Scientist: A tyrosine on a strand of ribosome-binding factor A, from Cytophagales, meets all three CDRs of our nanobody. Both chains are numbered sequentially, with no antibody scheme.

The target is: MESKRQQKFSRLIQKELAEIFQREVPHLFGGAYISVSVVRVSPDLGLARVYLSVMMAKSNEGLLLEIRANTKTIRHLLAQRIKKQVRVIPELVFYLDDSAEYAAHIDKLFSNIEIPPADENEESSEEDEDDADSQ

The starting binder is: QVQLVESGGGMVQPGGSLRLSCAASGFTFRDYWMSWVRRAPGKGPEWVSIISIDGGLTSYADSVEGRFTISRDNAKNTLYLQMNSLKPEDTALYYCARAESSGYRQATAYWGQGTQVTVSS

This is the structural model for those sequences.
Amino acid sequence: MESKRQQKFSRLIQKELAEIFQREVPHLFGGAYISVSVVRVSPDLGLARVYLSVMMAKSNEGLLLEIRANTKTIRHLLAQRIKKQVRVIPELVFYLDDSAEYAAHIDKLFSNIEIPPADENEESSEEDEDDADSQ
Amino acid sequence: QVQLVESGGGMVQPGGSLRLSCAASGFTFRDYWMSWVRRAPGKGPEWVSIISIDGGLTSYADSVEGRFTISRDNAKNTLYLQMNSLKPEDTALYYCARAESSGYRQATAYWGQGTQVTVSS
């Protein structure tokens, strides 16, 4: 589907946008917690479709409109973070991910309520593996 | 190494108040959004509140807005939930949770064992 180059670029965009939403501009979005579920980039890396998962928003659709209204600001911040790694900063188009994903994720976390997950931190920067979380 | 230890639960009459605490260790507390999640008997989990890294932004579920106040003390690595005007429907096991900041593929939630809040006559 996507090439390895597209996949690598998508992961970079996903990581950096999550940081932007959560650390640099959370004040623009009223305290909603915004995470990036998946990024899909065009073959020429000029366009990134960004799928968002949100928590604690009064209106998911209203929040999406606000994020889209701030696309230029978000893209500028992305450019500042990745300009040394890429030649082209992609245009960004934002979408909501399925809100059922949040419900399923929460249910999965609490399926292990009898055994706390208080083990040491997984600082494995490697992706993948917990396939059950990615449905 | 990540540990979250909730305390401050108990039994209280309707209209009463409780203050929950969550002691955090094993990570840099001030770098993470923190949240409270609850699970009532016979119901699924519900996000109650979330707070930004510096405490300047907060959000609440509609069912608790106006009655509950989330706060944090980054110097003490402690998260709080002040619960006022408690109702029987607030009866639940309350968990402190660290919001995952690294993207969805490794969305491993860290939470404690919970503290029980029971609101009844």
């Amino acid at each position: 589907m996507e090439s390895k180059r597209q996949q690598k670029f998508s992961r970079l965009i996903q990581k950096e946008l999550a940081e932007i939403f959560q650390r640099e501009v959370p004040h623009l979005f009223g305290g909603a917690y915004i995470s990036v579920s998946v990024v899909r980039v065009s073959p020429d890396l000029g366009l990134a479709r960004v799928y968002l998962s949100v928590m604690m928003a009064k209106s998911n659709e209203g929040l999406l409109l606000e994020i889209r209204a701030n696309t230029k600001t978000i893209r500028h911040l992305l450019a500042q973070r990745i300009k040394k790694q890429v030649r082209v900063i992609p245009e960004l188009v934002f979408y909501l991910d399925d809100s059922a994903e949040y419900a399923a994720h929460i249910d999965k976390l609490f399926s292990n309520i009898e055994i706390p997950p208080a083990d040491e931190n997984e600082e494995s920067s490697e992706e993948d593996e917990d396939d059950a979380d990615s449905q | 190494q990540v540990q979250l230890v909730e305390s401050g639960g108990g039994m209280v009459q309707p209209g009463g108040s409780l203050r929950l605490s969550c002691a955090a260790s094993g990570f840099t507390f001030r770098d993470y959004w923190m949240s409270w999640v609850r699970r009532a008997p016979g119901k699924g989990p519900e996000w109650v509140s979330i707070i930004s890294i510096d405490g300047g932004l907060t959000s609440y579920a509609d069912s608790v807005e106006g009655r509950f106040t989330i706060s944090r003390d980054n110097a003490k690595n402690t998260l709080y939930l002040q619960m006022n005007s408690l109702k029987p429907e607030d009866t639940a096991l309350y968990y402190c949770a660290r919001a995952e900041s690294s993207g969805y593929r490794q969305a491993t939630a860290y939470w404690g064992q919970g503290t029980q809040v029971t609101v009844s006559s």

Colleague: The interfaces are generated by a model and the binding effects are predicted from them, so neither is measured.

Scientist: The binder's Ala99, in CDR3, rests against that tyrosine, target Tyr33. What does Ala99 to Leu do?

Colleague: Computed binding goes up sharply, making this the current lead. Leucine keeps Tyr33 and reaches target Met55, probably filling a hydrophobic gap. The pose shifts, and binder Trp111 leaves target Leu109.

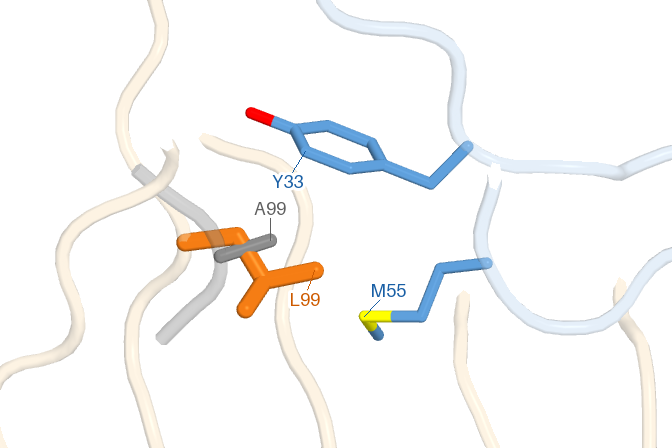
Ala99 to Leu beside target Tyr33 and Met55, with the old side chain gray, the new one orange and the target's residues blue. Each close-up shows one of several predicted models, with close polar atoms joined by dashes; a bond that most other predictions lack is treated as absent in the text.

Scientist: What about Ser101 to Asp with Ala109 to Leu? The serine grazes target Glu19, Gln22 and Tyr33, while the alanine has no steady partner.

Colleague: Computed binding is about level, so neither is kept. The leucine meets target Leu109 and Phe110, but the aspartate sits near Glu19, and repulsion may cancel the added packing.

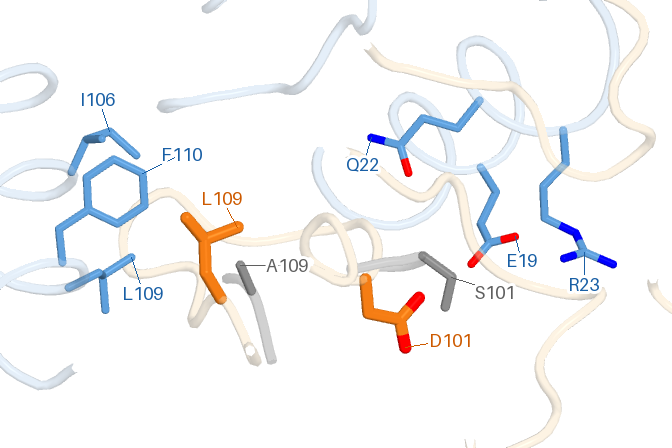
Ser101 to Asp and Ala109 to Leu, with target Glu19, Leu109 and Phe110.

Scientist: In CDR2, Ser59 hydrogen-bonds to the target's Gly31 backbone and touches its Met56. How does Ser59 to Val fare?

Colleague: It underperforms the current lead in silico. Valine touches both residues, and the shifted binder gains some contacts elsewhere, but these apparently cannot replace the hydroxyl's bond.

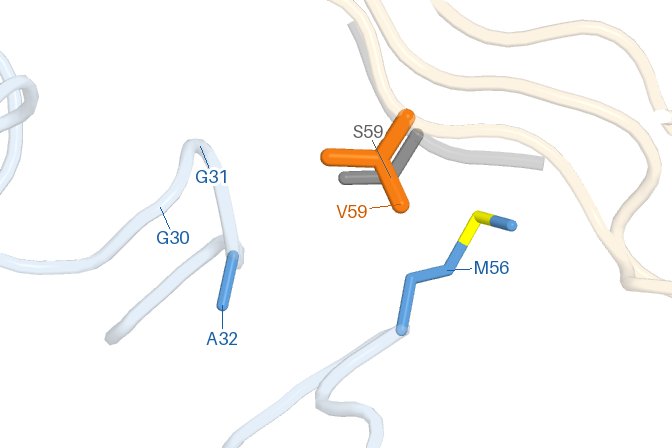
Ser59 to Val, with target Gly31 and Met56.

Scientist: And Ser59 to Met with Glu100 to Met, where the glutamate's backbone bonds to target Tyr33?

Colleague: That is computed to be strongly unfavorable. No reliable pose emerges. Losing the serine's bond may contribute, though the mutations cannot be separated.

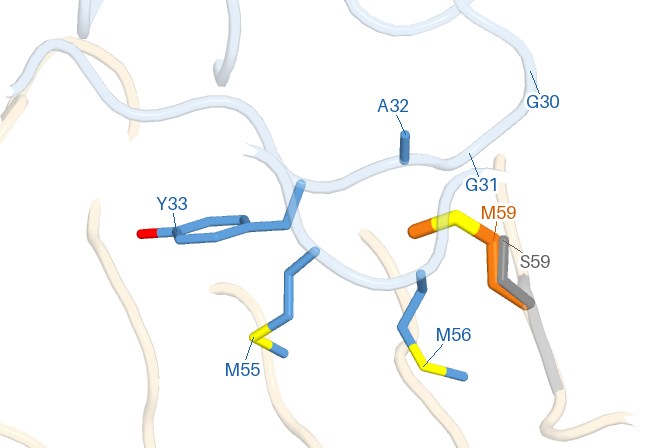
Ser59 to Met, laid onto the earlier pose near target Gly31 and Met56.

Scientist: Suppose Ser59 to Phe comes with Gln106 to Tyr, at a CDR3 position lacking steady contact?

Colleague: Computed binding goes down steeply, and the binder's placement is uncertain. A bulky ring may fit poorly where serine meets the target's loop.

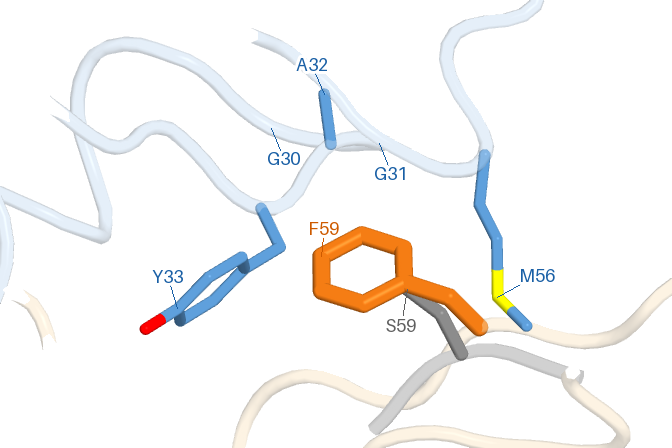
Ser59 to Phe, with target Gly30, Gly31 and Met56.

Scientist: The binder's Trp33, in CDR1, bonds to the target's Gln22 backbone and lies against its Pro26, Ala32 and Tyr33. What of Trp33 to Leu?

Colleague: This mutation alone underperforms badly in silico, leaving no dependable pose. Leucine lacks both the broad ring and its NH donor, which probably explains the loss.

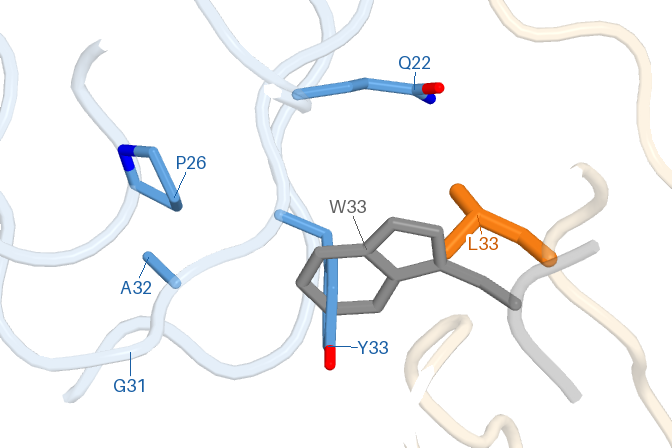
Trp33 to Leu, with target Gln22, Pro26 and Tyr33.

Scientist: Binder Ile53 touches target Arg23. How about Ile53 to Phe, with Ser59 to Phe at the Gly31 contact?

Colleague: The pair is computed to be highly unfavorable. In a shifted pose, Phe53 retains Arg23, and Phe59 covers target Gly30, Gly31, Ala32 and Met56. Again, extra packing seems a poor substitute for the hydrogen bond.

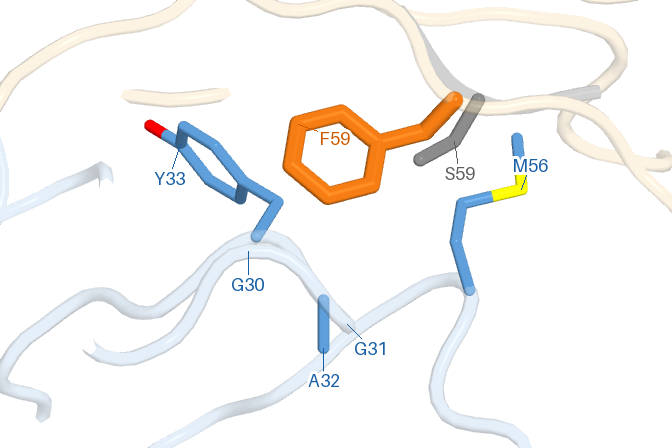
Ser59 to Phe, with target Gly30, Gly31, Ala32 and Met56.

Scientist: Target Arg23 also makes a salt bridge and a backbone hydrogen bond with binder Asp31. What happens with Asp31 to Leu and Ile53 to Leu?

Colleague: The candidate roughly ties in silico, so the current lead stays. The salt bridge goes, while the backbone bond and packing survive. Perhaps that charge pair adds little, as is common for solvent-exposed ones.

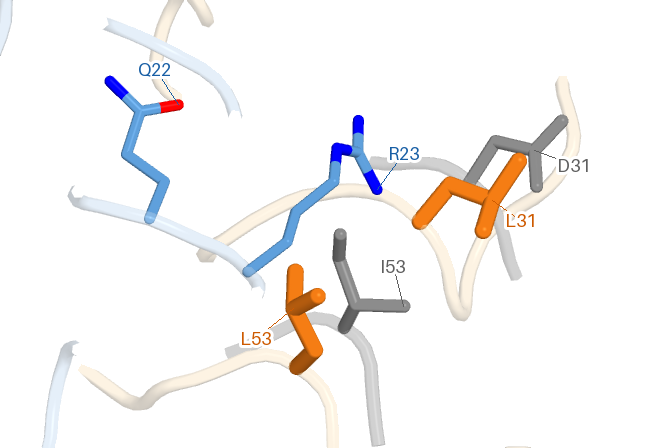
Asp31 to Leu and Ile53 to Leu, with target Gln22 and Arg23.

Scientist: In CDR3, what about Ser101 to Pro with Arg105 to Thr? The serine only brushes the target, and the arginine touches its terminal Gln135.

Colleague: This candidate outperforms in silico and becomes the current lead. The pose shifts, Pro101 meets target Gln22, and binder Pro101 and Gly103 bond backbone to backbone with target Val36. Thr105 has no steady partner here, and binder Asp31 loses its backbone bond. Proline may shape the loop for strand pairing, though neither mutation is isolated.

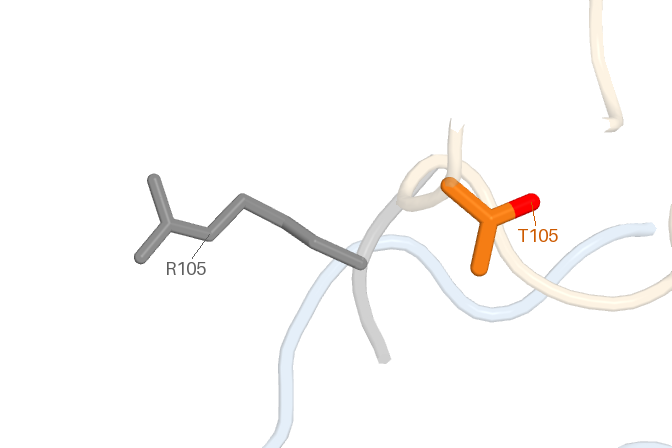
Arg105 to Thr, with the old binder laid onto the new pose and no target residue close enough to draw.

Scientist: Binder Trp33 now lies against target Gln22, Pro26, Gly31 and Tyr33. What follows from Trp33 to Ile, plus Gly103 to Thr at the Val36 pairing?

Colleague: Computed binding goes far down, with no trustworthy pose. Losing the indole could suffice, and threonine might also strain the loop.

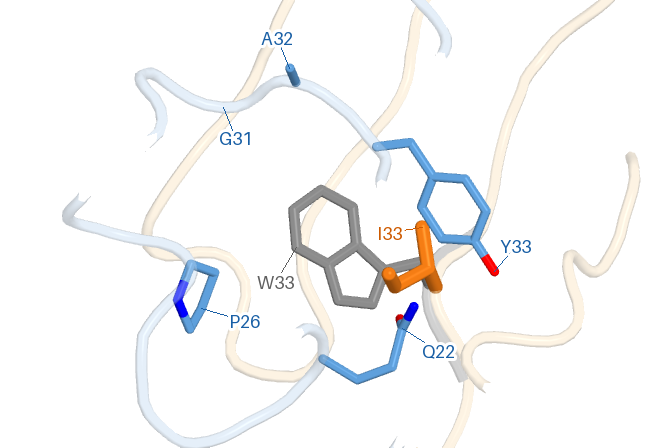
Trp33 to Ile, laid onto the earlier pose near target Gln22, Pro26 and Tyr33.

Scientist: And Trp33 to Arg in that same patch, with Tyr110 to Asp, whose tyrosine has no stable contact?

Colleague: It underperforms by a wide margin in silico and cannot be placed reliably. Arginine can donate hydrogen bonds, but presumably cannot reproduce the ring's packing.

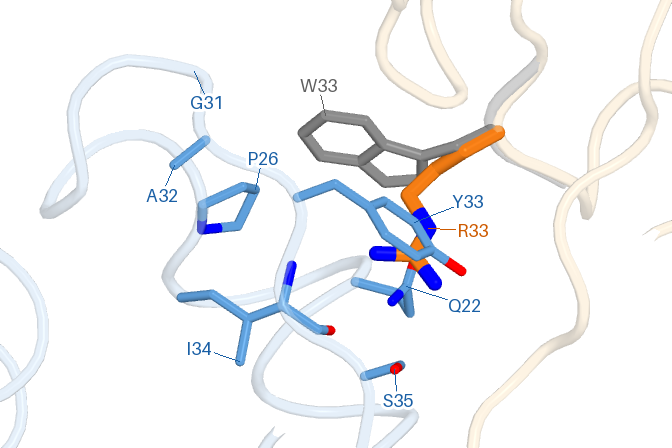
Trp33 to Arg, laid onto the earlier pose near target Gln22, Pro26 and Tyr33.

Scientist: What about Trp33 to Phe with Pro101 to Ser? Both old residues touch target Gln22.

Colleague: Together they are computed to be very unfavorable. Ser101 keeps the Val36 pairing and adds hydrogen bonds. Phenylalanine still touches target Gln22 and Tyr33, but loses Pro26, Gly31 and the bond to Gln22's backbone, while binder Ser59 loses its Gly31 bond. The smaller ring and a looser loop may both matter.

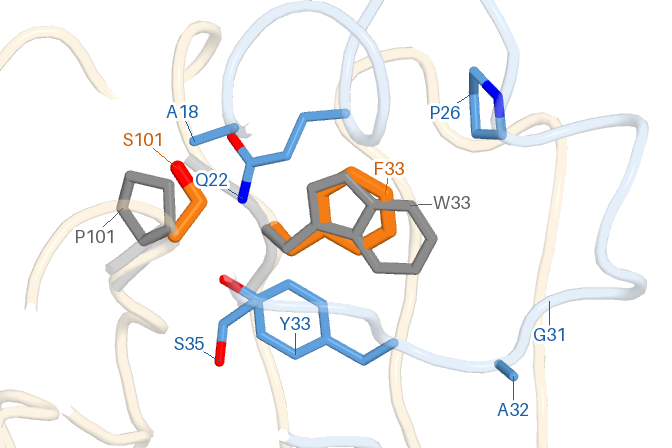
Trp33 to Phe and Pro101 to Ser, with target Gln22, Pro26 and Tyr33.

Scientist: How does Trp33 to Pro do alongside Ala109 to Ser, where the alanine just skims target Leu109?

Colleague: Computed binding goes down heavily, and no pose is convincing. Proline removes the indole and may distort the backbone too.

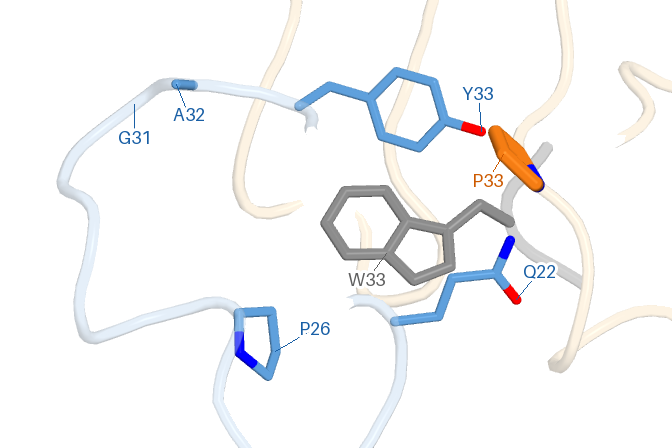
Trp33 to Pro, with target Gln22, Pro26 and Tyr33.

Scientist: And Ile53 to Val with Tyr110 to Phe? Only the isoleucine has a steady partner, target Arg23.

Colleague: Computed binding is essentially unchanged, and the current lead stands. Neither new residue holds a contact, suggesting that this packing against Arg23 is dispensable.

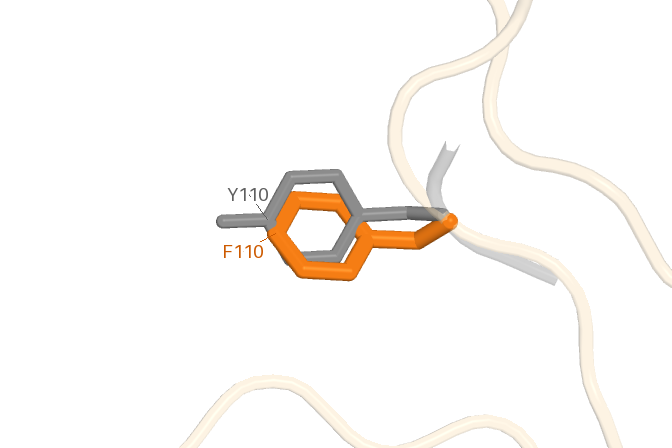
Tyr110 to Phe, with the old binder laid onto the new pose and no target residue close enough to draw.

Scientist: Binder Leu57 touches target Pro26, His27 and Gly31, and binder Ser102 touches target Gln14. What of Leu57 to Pro with Ser102 to Ala?

Colleague: That candidate greatly underperforms in silico. Proline loses Gly31, alanine merely grazes target Ser35, and the shifted pose breaks binder Gly103's bond to Val36. Either mutation could be unsettling its loop.

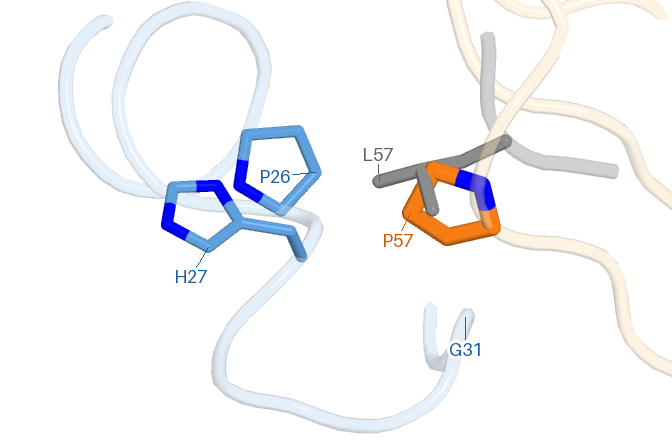
Leu57 to Pro, with target Pro26, His27 and Gly31.

Scientist: What about Trp33 to His with Ser59 to Phe, replacing the side chains that bond to the target's Gln22 and Gly31 backbones?

Colleague: The combination is computed to be severely unfavorable. There is no reliable pose to interpret, but the result fits the earlier losses at both positions.

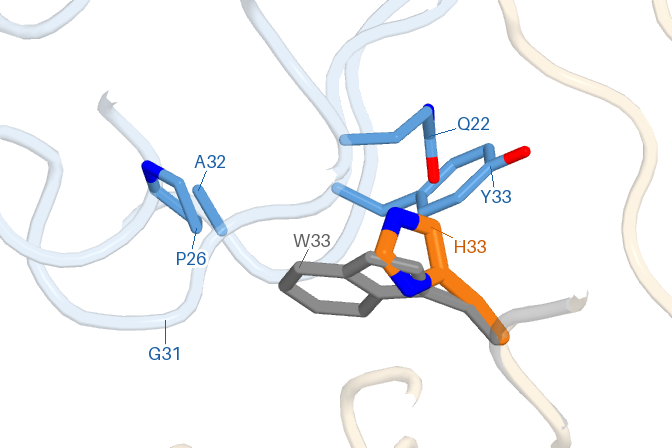
Trp33 to His, laid onto the earlier pose near target Gln22, Pro26 and Tyr33.

Scientist: And Ser102 to Thr with Thr108 to Pro? The serine rests on target Gln14, and the threonine brushes target Leu109.

Colleague: Computed binding goes up, and both mutations join the current lead. Thr102 keeps Gln14, while Pro108 has no steady partner. The contacts don't explain the gain, though a stiffer CDR3 might.

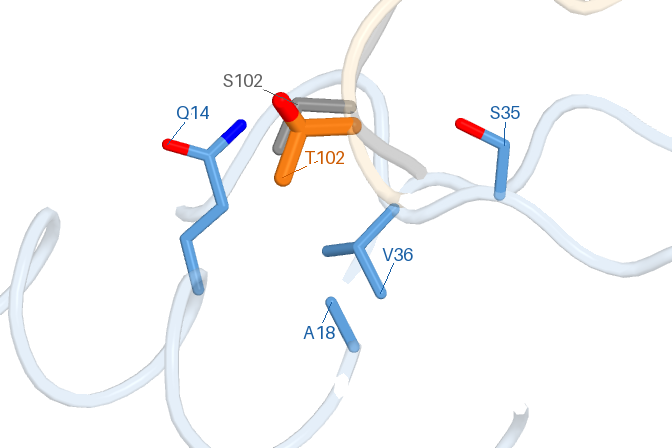
Ser102 to Thr, with target Gln14, Ala18, Ser35 and Val36.

Scientist: Which candidate is best overall?

Colleague: That one, carrying Leu99, Pro101, Thr102, Thr105 and Pro108. It far outperforms the start in silico, with a confidently predicted interface.

Its sequence is: QVQLVESGGGMVQPGGSLRLSCAASGFTFRDYWMSWVRRAPGKGPEWVSIISIDGGLTSYADSVEGRFTISRDNAKNTLYLQMNSLKPEDTALYYCARLEPTGYTQAPAYWGQGTQVTVSS

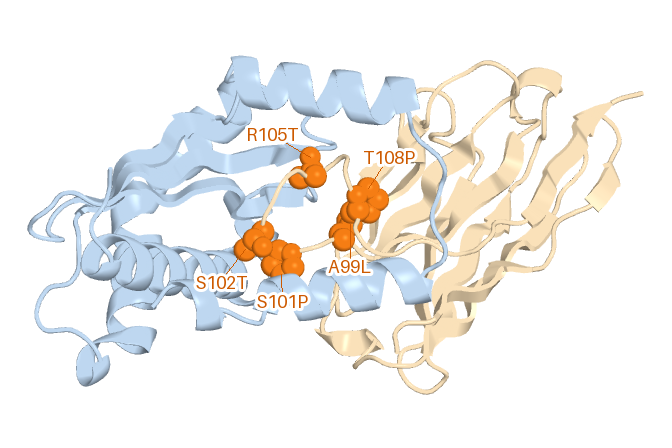
The final complex, with the target pale blue, the binder pale orange and side chains that differ from the start as orange spheres.

Scientist: So what does this target want from a binder?

Colleague: The predictions favor hydrophobic cover for target Tyr33, Met55 and Met56, supplied by binder Leu99, Ile50 and Trp47. They favor tryptophan at binder position 33 and a small serine at 59, each bonding to the target's backbone.

They also favor a CDR3 that pairs with the target strand at Ser35 and Val36, through Pro101 and Gly103. In the final model, binder Thr105 joins in, touching target Tyr33 and Met55 and bonding to its Ser53 and Val54. Binder positions 31, 53 and 110 appear to tolerate some change. The predictions argue against replacing Trp33 or trading Ser59's hydroxyl for hydrophobic bulk and, less certainly, against proline at binder position 57 or an acid near target Glu19.